# Designing an antibody Fv against a DUF3850 protein

The target is an archaeal DUF3850 domain-containing protein: MIIHELKTVNPYFNDIWNRIKNFDVRLNDRDFKVNDYVLLREFDPTTLNKYLFREILCRIYYIFKDSKFLKKNIIIIGIHIIEKVRLK

The starting Fv, with heavy and light chains each numbered sequentially: VH: EVQLVESGGGLVQPGGSLRLSCAASGFTVSDYQIHWVRQAPGQGLEWVAYILQSVDVISYADSVKGRFTISADTSKNTAYLQMNSLRAEDTAVYYCARDIRDIDDNSDNNFIAYWGQGTLVTVSS VL: DIQMTQSPSSLSASVGDRVTITCRASQSIYNRLAWYQQKPGKAPKLLIYSADTLQSGVPSRFSGSRSGTDFTLTISSLQPEDFATYYCQQNNLRRMIRTFGQGTKVEIK

Modelled complex:
Amino acid sequence: MIIHELKTVNPYFNDIWNRIKNFDVRLNDRDFKVNDYVLLREFDPTTLNKYLFREILCRIYYIFKDSKFLKKNIIIIGIHIIEKVRLK
Amino acid sequence: EVQLVESGGGLVQPGGSLRLSCAASGFTVSDYQIHWVRQAPGQGLEWVAYILQSVDVISYADSVKGRFTISADTSKNTAYLQMNSLRAEDTAVYYCARDIRDIDDNSDNNFIAYWGQGTLVTVSS
Amino acid sequence: DIQMTQSPSSLSASVGDRVTITCRASQSIYNRLAWYQQKPGKAPKLLIYSADTLQSGVPSRFSGSRSGTDFTLTISSLQPEDFATYYCQQNNLRRMIRTFGQGTKVEIK
Repeated sequence: MIIHELKTVNPYFNDIWNRIKNFDVRLNDRDFKVNDYVLLREFDPTTLNKYLFREILCRIYYIFKDSKFLKKNIIIIGIHIIEKVRLK
Repeated sequence: EVQLVESGGGLVQPGGSLRLSCAASGFTVSDYQIHWVRQAPGQGLEWVAYILQSVDVISYADSVKGRFTISADTSKNTAYLQMNSLRAEDTAVYYCARDIRDIDDNSDNNFIAYWGQGTLVTVSS
Repeated sequence: DIQMTQSPSSLSASVGDRVTITCRASQSIYNRLAWYQQKPGKAPKLLIYSADTLQSGVPSRFSGSRSGTDFTLTISSLQPEDFATYYCQQNNLRRMIRTFGQGTKVEIK
């Protein structure tokens, strides 16, 4: 079982949290596979430069990569939400 | 009202197999985490596995991985625990249980909230 | 893996006493902890989730709190029906597993 921990910035984190989108676009910097898990960790890369207090556990159901329609080394992962978590 | 009823427990020899059933009512089984939790005689609670069928997710405790299979049949609104290669240390009361998320759309953590009555599995020569 | 150390393993108390039970996590788990009550021959019952949130239908004499990796279940005024074993339980999202503490048996005396 592989769970990829991913820094995820707003508004994209919030869009996944609210089920507005079910995919994530990022640098293909690891060996993502269908049926791997991702833990999306809300992150503020600017003012705070730290993790915030929401996380989303997801399963990868689809991978789109190595296409003429994508910039080099970009991957799109389709995700299904397993759990949404507010940390305190 | 949320109810879970386990069945299928009994006496089985080491190396044998048994299938437990968890009949659910008051909710749709595939929409919630369904857990199996066991308790050996005189001992504490041990989490065994969960299934979230709507997104094809299953997780097992290391102690049962490769021997137990959790599944669900939405048409019967029932979850199952297929237990193979049973050992003496698998002797326990087995509970099925459901996560808390039923009517709270803002549930942030999936904690186990609703439990069945348990079914006894005895693995003995 | 995250270990949950629950203490004490048992205690005796009188009706009306304030009772505290502690769980310590081996690493940070934030508020991802629940407390369960189990009476002899019965299934566990959820009391507290997310460290300090009281489950519906649970008497207000039960409360939960957290300080770092230390979690406390408090019964402000012990009642005869509170004779039970209490378990903490943590959700490990990074392993997709659940882990129970070993339990605390509360005896009314």

All structures and binding outcomes here are computed predictions, not measurements.

## Heavy CDR-H2, CDR-H3 and the light chain

Q: Does heavy V55I + heavy D56G + light L93I help or harm binding? Heavy Val55 contacts target Arg59 and His80, heavy Asp56 salt-bridges that arginine, and light Leu93 rests against target Leu57, Glu83 and Val85.

A: It harms predicted binding, so the start remains the working design. Heavy Ile55 adds contact with target Ile82, but the salt bridge disappears and light Ile93 misses target Glu83. No single edit can be blamed.

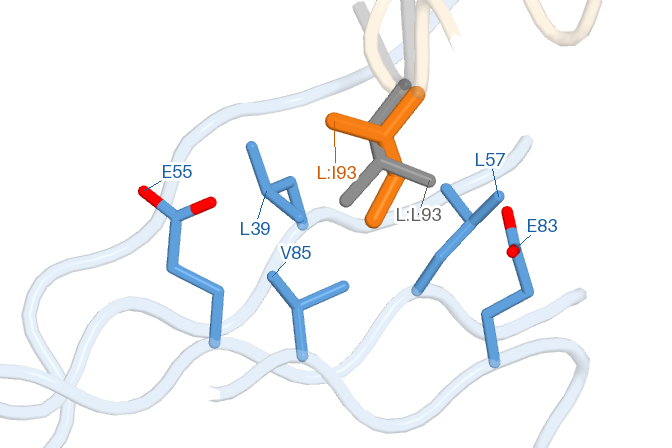
Light L93I (old side chain gray, new orange) beside target Leu57, Glu83 and Val85 (blue). Only one of the repeated predictions is pictured each time, with dashes for its possible hydrogen bonds; the text follows the consensus of the predictions, so the two can differ.

Q: What's the verdict on heavy D104Y + heavy D108V + light Q55H? Only heavy Asp108 has steady contacts, touching target Val85 and salt-bridging Arg86.

A: Favourable: predicted binding improves, and all three edits join the working design. The new side chains make little contact, but heavy Ile103 gains a hydrogen bond to target Arg19, as do heavy Asn109 and light Asn31 to target Arg86's backbone. CDR-H3 may be settling differently.

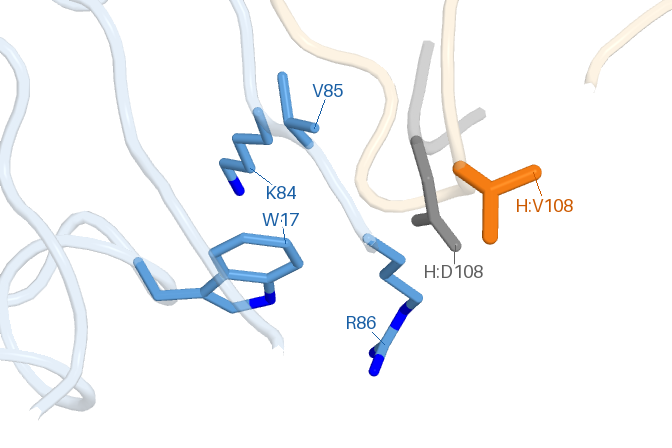
Heavy D108V with target Trp17, Lys84, Val85 and Arg86.

Q: Does the heavy S107N variant lose affinity? This CDR-H3 serine has no stable target contact.

A: No, predicted affinity is about the same, and the edit is set aside. Nearby contacts shift, but the asparagine also finds no partner.

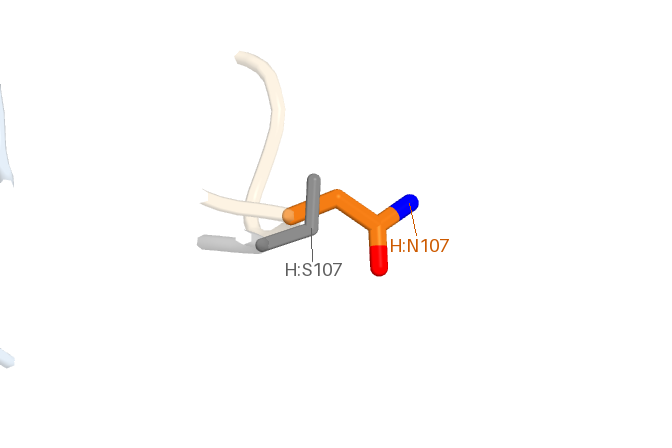
Heavy S107N, with no target residue close enough to draw.

Q: What would you expect from light L93K? This CDR-L3 leucine now lies against target Leu39, Leu57 and Val85.

A: Expect much weaker binding, so leucine stays. Lysine only grazes target Ile3, probably because a charged group is poorly suited to the hydrophobic patch that leucine covers.

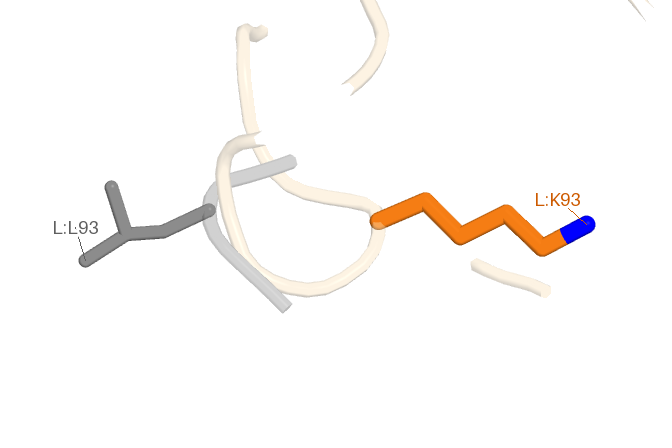
Light L93K, with the old binder overlaid on the new pose and no target residue near enough to draw.

## Around target Ile82 and Glu83

Q: Does heavy L52E help or harm? This CDR-H2 leucine leans on target Ile82.

A: It harms predicted binding badly and is dropped. No reliable pose emerges, so contacts cannot explain the result, though a carboxylate beside isoleucine is plausibly a poor match.

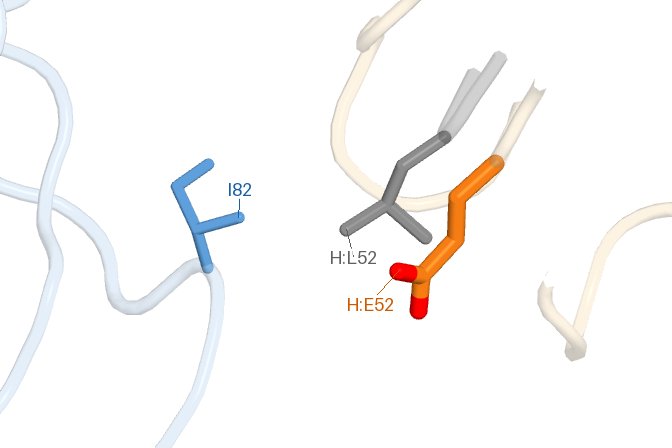
Heavy L52E beside target Ile82.

Q: What's the verdict on heavy L52V + heavy N110R? The leucine contacts target Ile82, while the CDR-H3 asparagine brushes target Glu83.

A: Unfavourable, with weaker predicted binding, and neither edit is kept. Arginine settles against target Glu83, but the shorter valine hardly reaches Ile82. Lost packing may outweigh the gain.

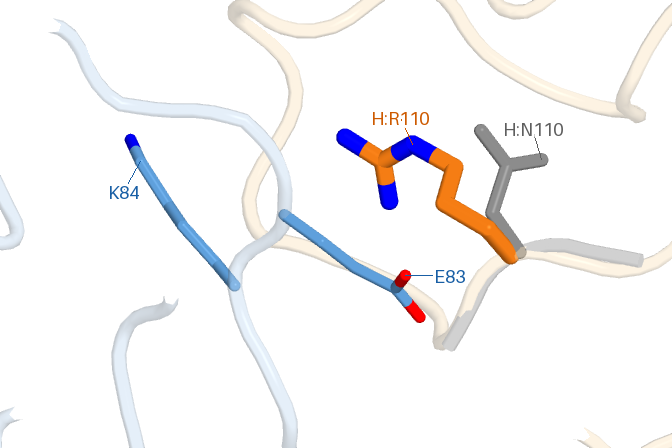
Heavy N110R with target Glu83 and Lys84.

Q: Does light N91D cost affinity? This CDR-L3 asparagine just reaches target Glu83.

A: No, modelled affinity is roughly preserved, and the working design stands. Aspartate brings a like charge near target Glu83, perhaps offset by new CDR-H3 contacts with target Arg19 and Arg86.

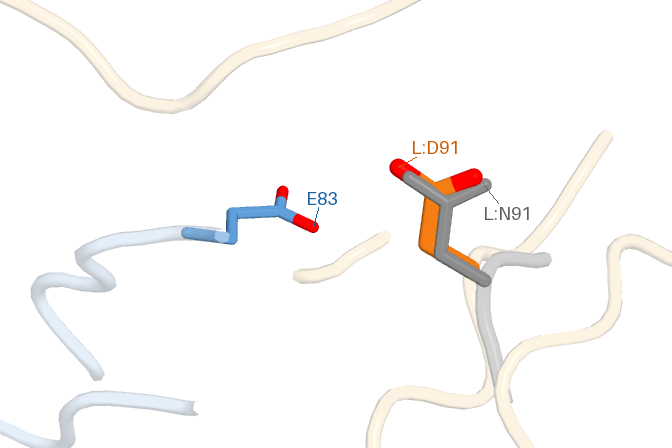
Light N91D beside target Glu83.

## CDR-H3 and the surrounding loops

Q: What would you expect from heavy S107N + heavy N109D? The serine has no steady partner, while heavy Asn109 touches target Val85 and hydrogen-bonds to Arg86's backbone.

A: Expect stronger binding, and both edits are carried forward. Heavy Asp109 keeps that bond and adds a backbone-to-backbone bond with target Lys84, while heavy Val108 meets target Trp17. Since S107N alone changes little, N109D is the likelier driver, perhaps by aligning the loop with the target strand, though the edits may cooperate.

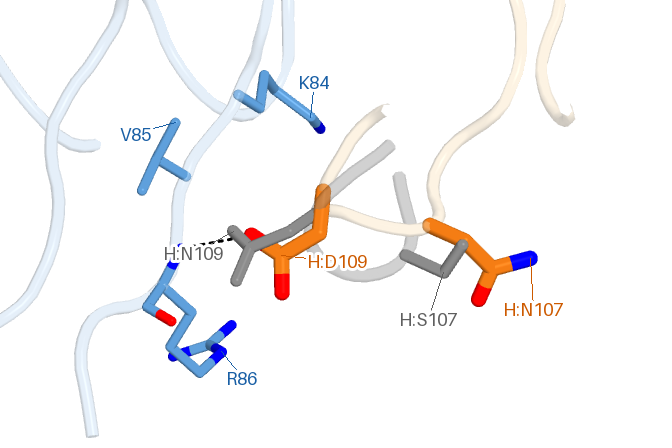
Heavy S107N + N109D with target Lys84, Val85 and Arg86.

Q: Does light Y30N + light R32P + light R94G help or harm? In CDR-L1, Tyr30 covers target Leu87 and Lys88, and light Arg32 skims target Val85 and Leu87. In CDR-L3, Arg94 salt-bridges target Glu5 and Glu55 and touches Leu39.

A: It harms predicted binding severely and is discarded. Asparagine and proline both contact target Leu87, but glycine abandons the salt bridges, a likely contributor.

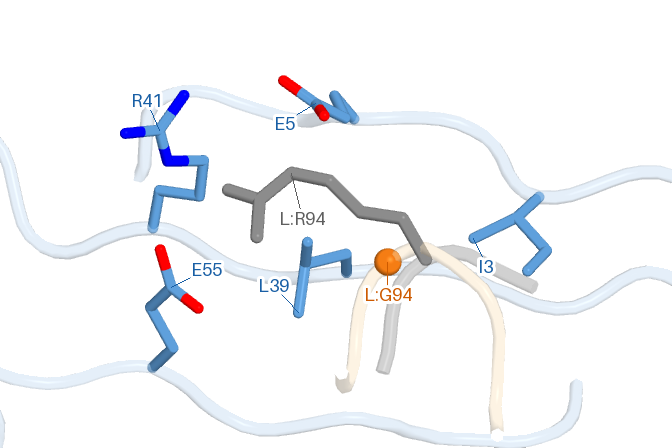
Light R94G with target Glu5, Leu39 and Glu55.

Q: What's the verdict on heavy N106D + heavy V108D + light Y30Q? Heavy Asn106 grazes target Arg19 and Lys84, heavy Val108 sits against target Trp17, Lys84 and Arg86, and light Tyr30 covers target Leu87 and Lys88.

A: Unfavourable: computed binding weakens, and nothing is kept. Heavy Asp106 salt-bridges target Arg19 and Lys84, but heavy Asp108 loses valine's packing and light Gln30 retains only target Leu87. The new charge pairs may not repay the lost nonpolar contact.

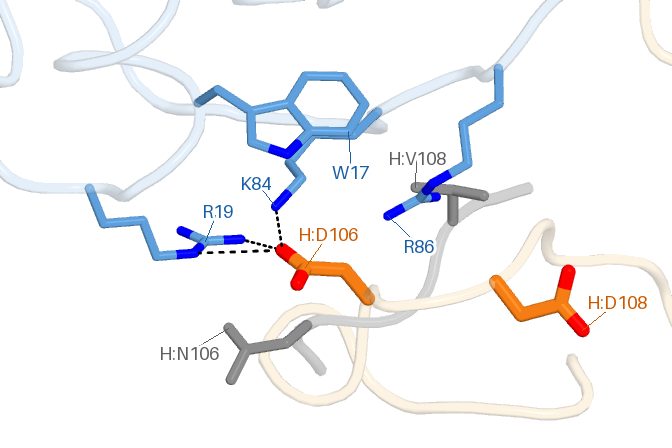
Heavy N106D + V108D with target Trp17, Arg19, Lys84 and Arg86.

Q: Does heavy Y50H + heavy N106G + light R98K lose affinity? Heavy Tyr50 brushes target Ile82 and Glu83, heavy Asn106 grazes target Arg19 and Lys84, and light Arg98 salt-bridges target Glu83.

A: Yes, predicted affinity falls sharply, so the working design stands. Histidine and lysine make no steady contact, and glycine scarcely meets target Lys84. Lysine's shorter reach may cost the salt bridge, though that edit is not isolated.

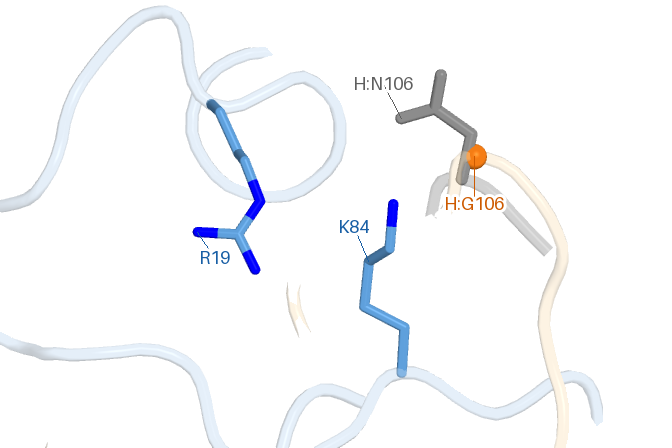
Heavy N106G with target Arg19 and Lys84.

Q: What would you expect from light R94Y alone, replacing the arginine paired with target Glu5 and Glu55?

A: Expect far weaker binding, so arginine stays. Tyrosine hydrogen-bonds to target Glu5 and still touches Leu39, but cannot form salt bridges. Positive charge seems to matter more than bulk here.

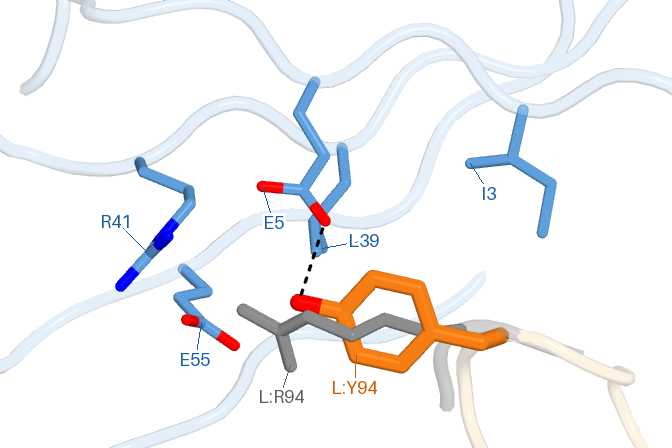
Light R94Y with target Glu5, Leu39 and Glu55.

## CDR-H2 beside target His80

Q: Does heavy V55L help or harm? The valine touches target His80 and bonds through its backbone to target Arg59.

A: It helps predicted binding and enters the working design. Leucine keeps those contacts and reaches target Ile82, probably improving hydrophobic packing, even as heavy Leu52 loses that contact and heavy Asp56 its salt bridge. The earlier V55I also reaches target Ile82, but its companion edits may mask any benefit.

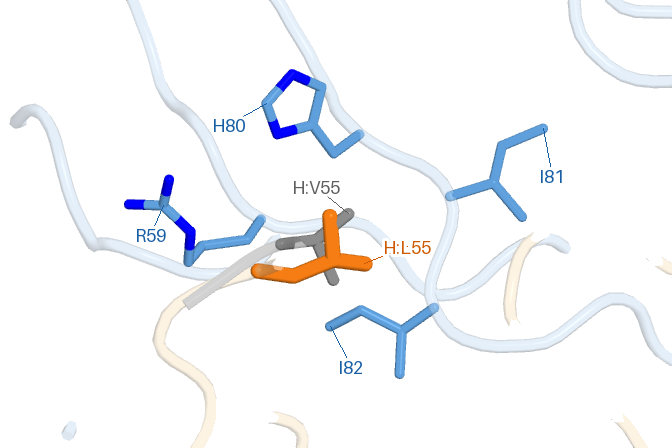
Heavy V55L with target Arg59, His80 and Ile82.

## Around target Glu5 and Glu55

Q: What's the verdict on heavy N106D + light R94A? The asparagine now hydrogen-bonds to target Arg19 and Lys84, while the arginine pairs with target Glu5 and Glu55.

A: Unfavourable, with weaker modelled binding, and both edits are dropped. Aspartate again salt-bridges target Arg19 and Lys84, but apparently cannot make up for the charge pairs that alanine gives away.

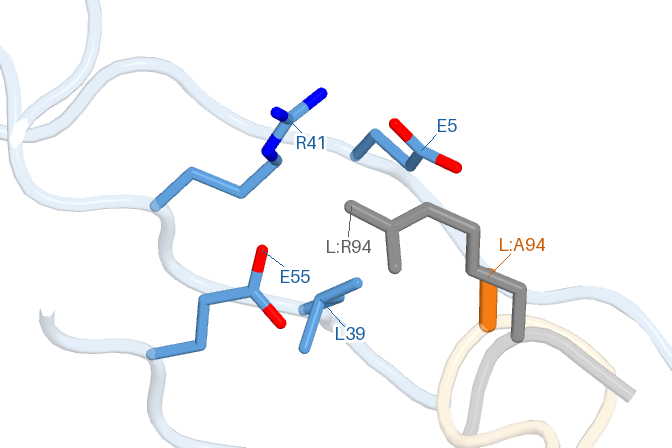
Light R94A with target Glu5, Leu39, Arg41 and Glu55.

Q: Does light Y30F + light R32K + light R94L lose affinity? Light Tyr30 covers target Leu87 and Lys88, light Arg32 now salt-bridges target Glu83 and touches Val85 and Leu87, and light Arg94 holds target Glu5 and Glu55.

A: Yes, the predicted loss is large, and none is kept. Phenylalanine retains only target Leu87, lysine switches to target Glu55, and leucine retains only target Leu39. The loss of light Arg94's charge is again a likely factor.

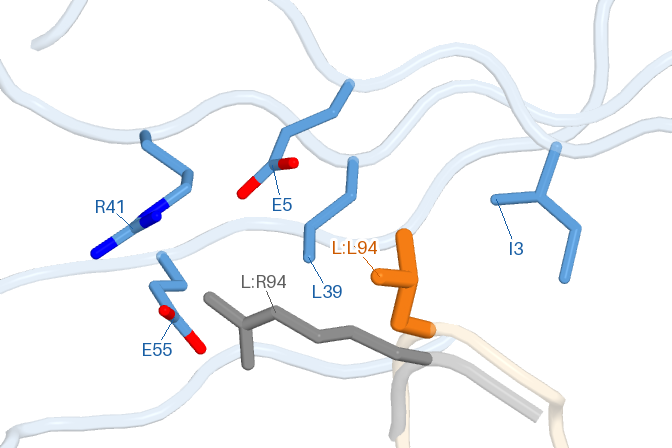
Light R94L with target Glu5, Leu39 and Glu55.

## The whole interface

The best design carries heavy V55L + D104Y + S107N + D108V + N109D and light Q55H, and is predicted to bind far better than the start: VH: EVQLVESGGGLVQPGGSLRLSCAASGFTVSDYQIHWVRQAPGQGLEWVAYILQSLDVISYADSVKGRFTISADTSKNTAYLQMNSLRAEDTAVYYCARDIRDIYDNNVDNFIAYWGQGTLVTVSS VL: DIQMTQSPSSLSASVGDRVTITCRASQSIYNRLAWYQQKPGKAPKLLIYSADTLHSGVPSRFSGSRSGTDFTLTISSLQPEDFATYYCQQNNLRRMIRTFGQGTKVEIK

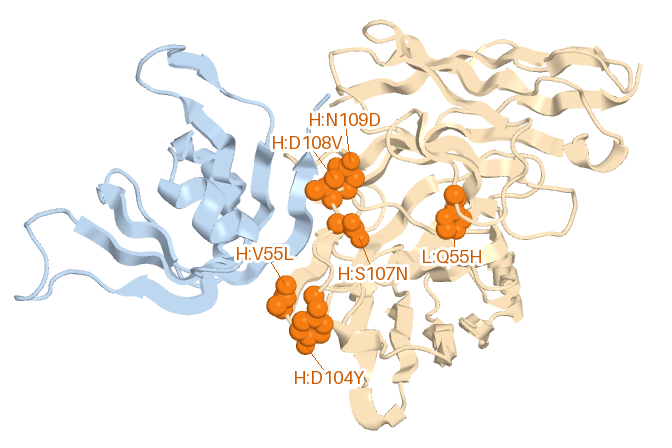
The final complex, with the target pale blue, the binder pale orange and changed side chains as orange spheres.

The predictions favour arginines facing the target's glutamates: light Arg94 at Glu5 and Glu55 and, less certainly, light Arg98 at Glu83. They also favour nonpolar side chains on its hydrophobic surfaces: light Leu93 on target Leu39, Leu57 and Val85, and heavy Leu55 on target Ile82, with heavy Leu52 retained nearby.

CDR-H3 appears to work largely through backbone hydrogen bonds, notably heavy Asp109 along target Lys84 and Arg86. Heavy Val108 on target Trp17 and light Tyr30 on target Leu87 and Lys88 add packing, though neither is tested alone.

The predictions argue against putting charge at light 93 or heavy 52, removing it from light 94, or accepting new salt bridges at the price of existing packing.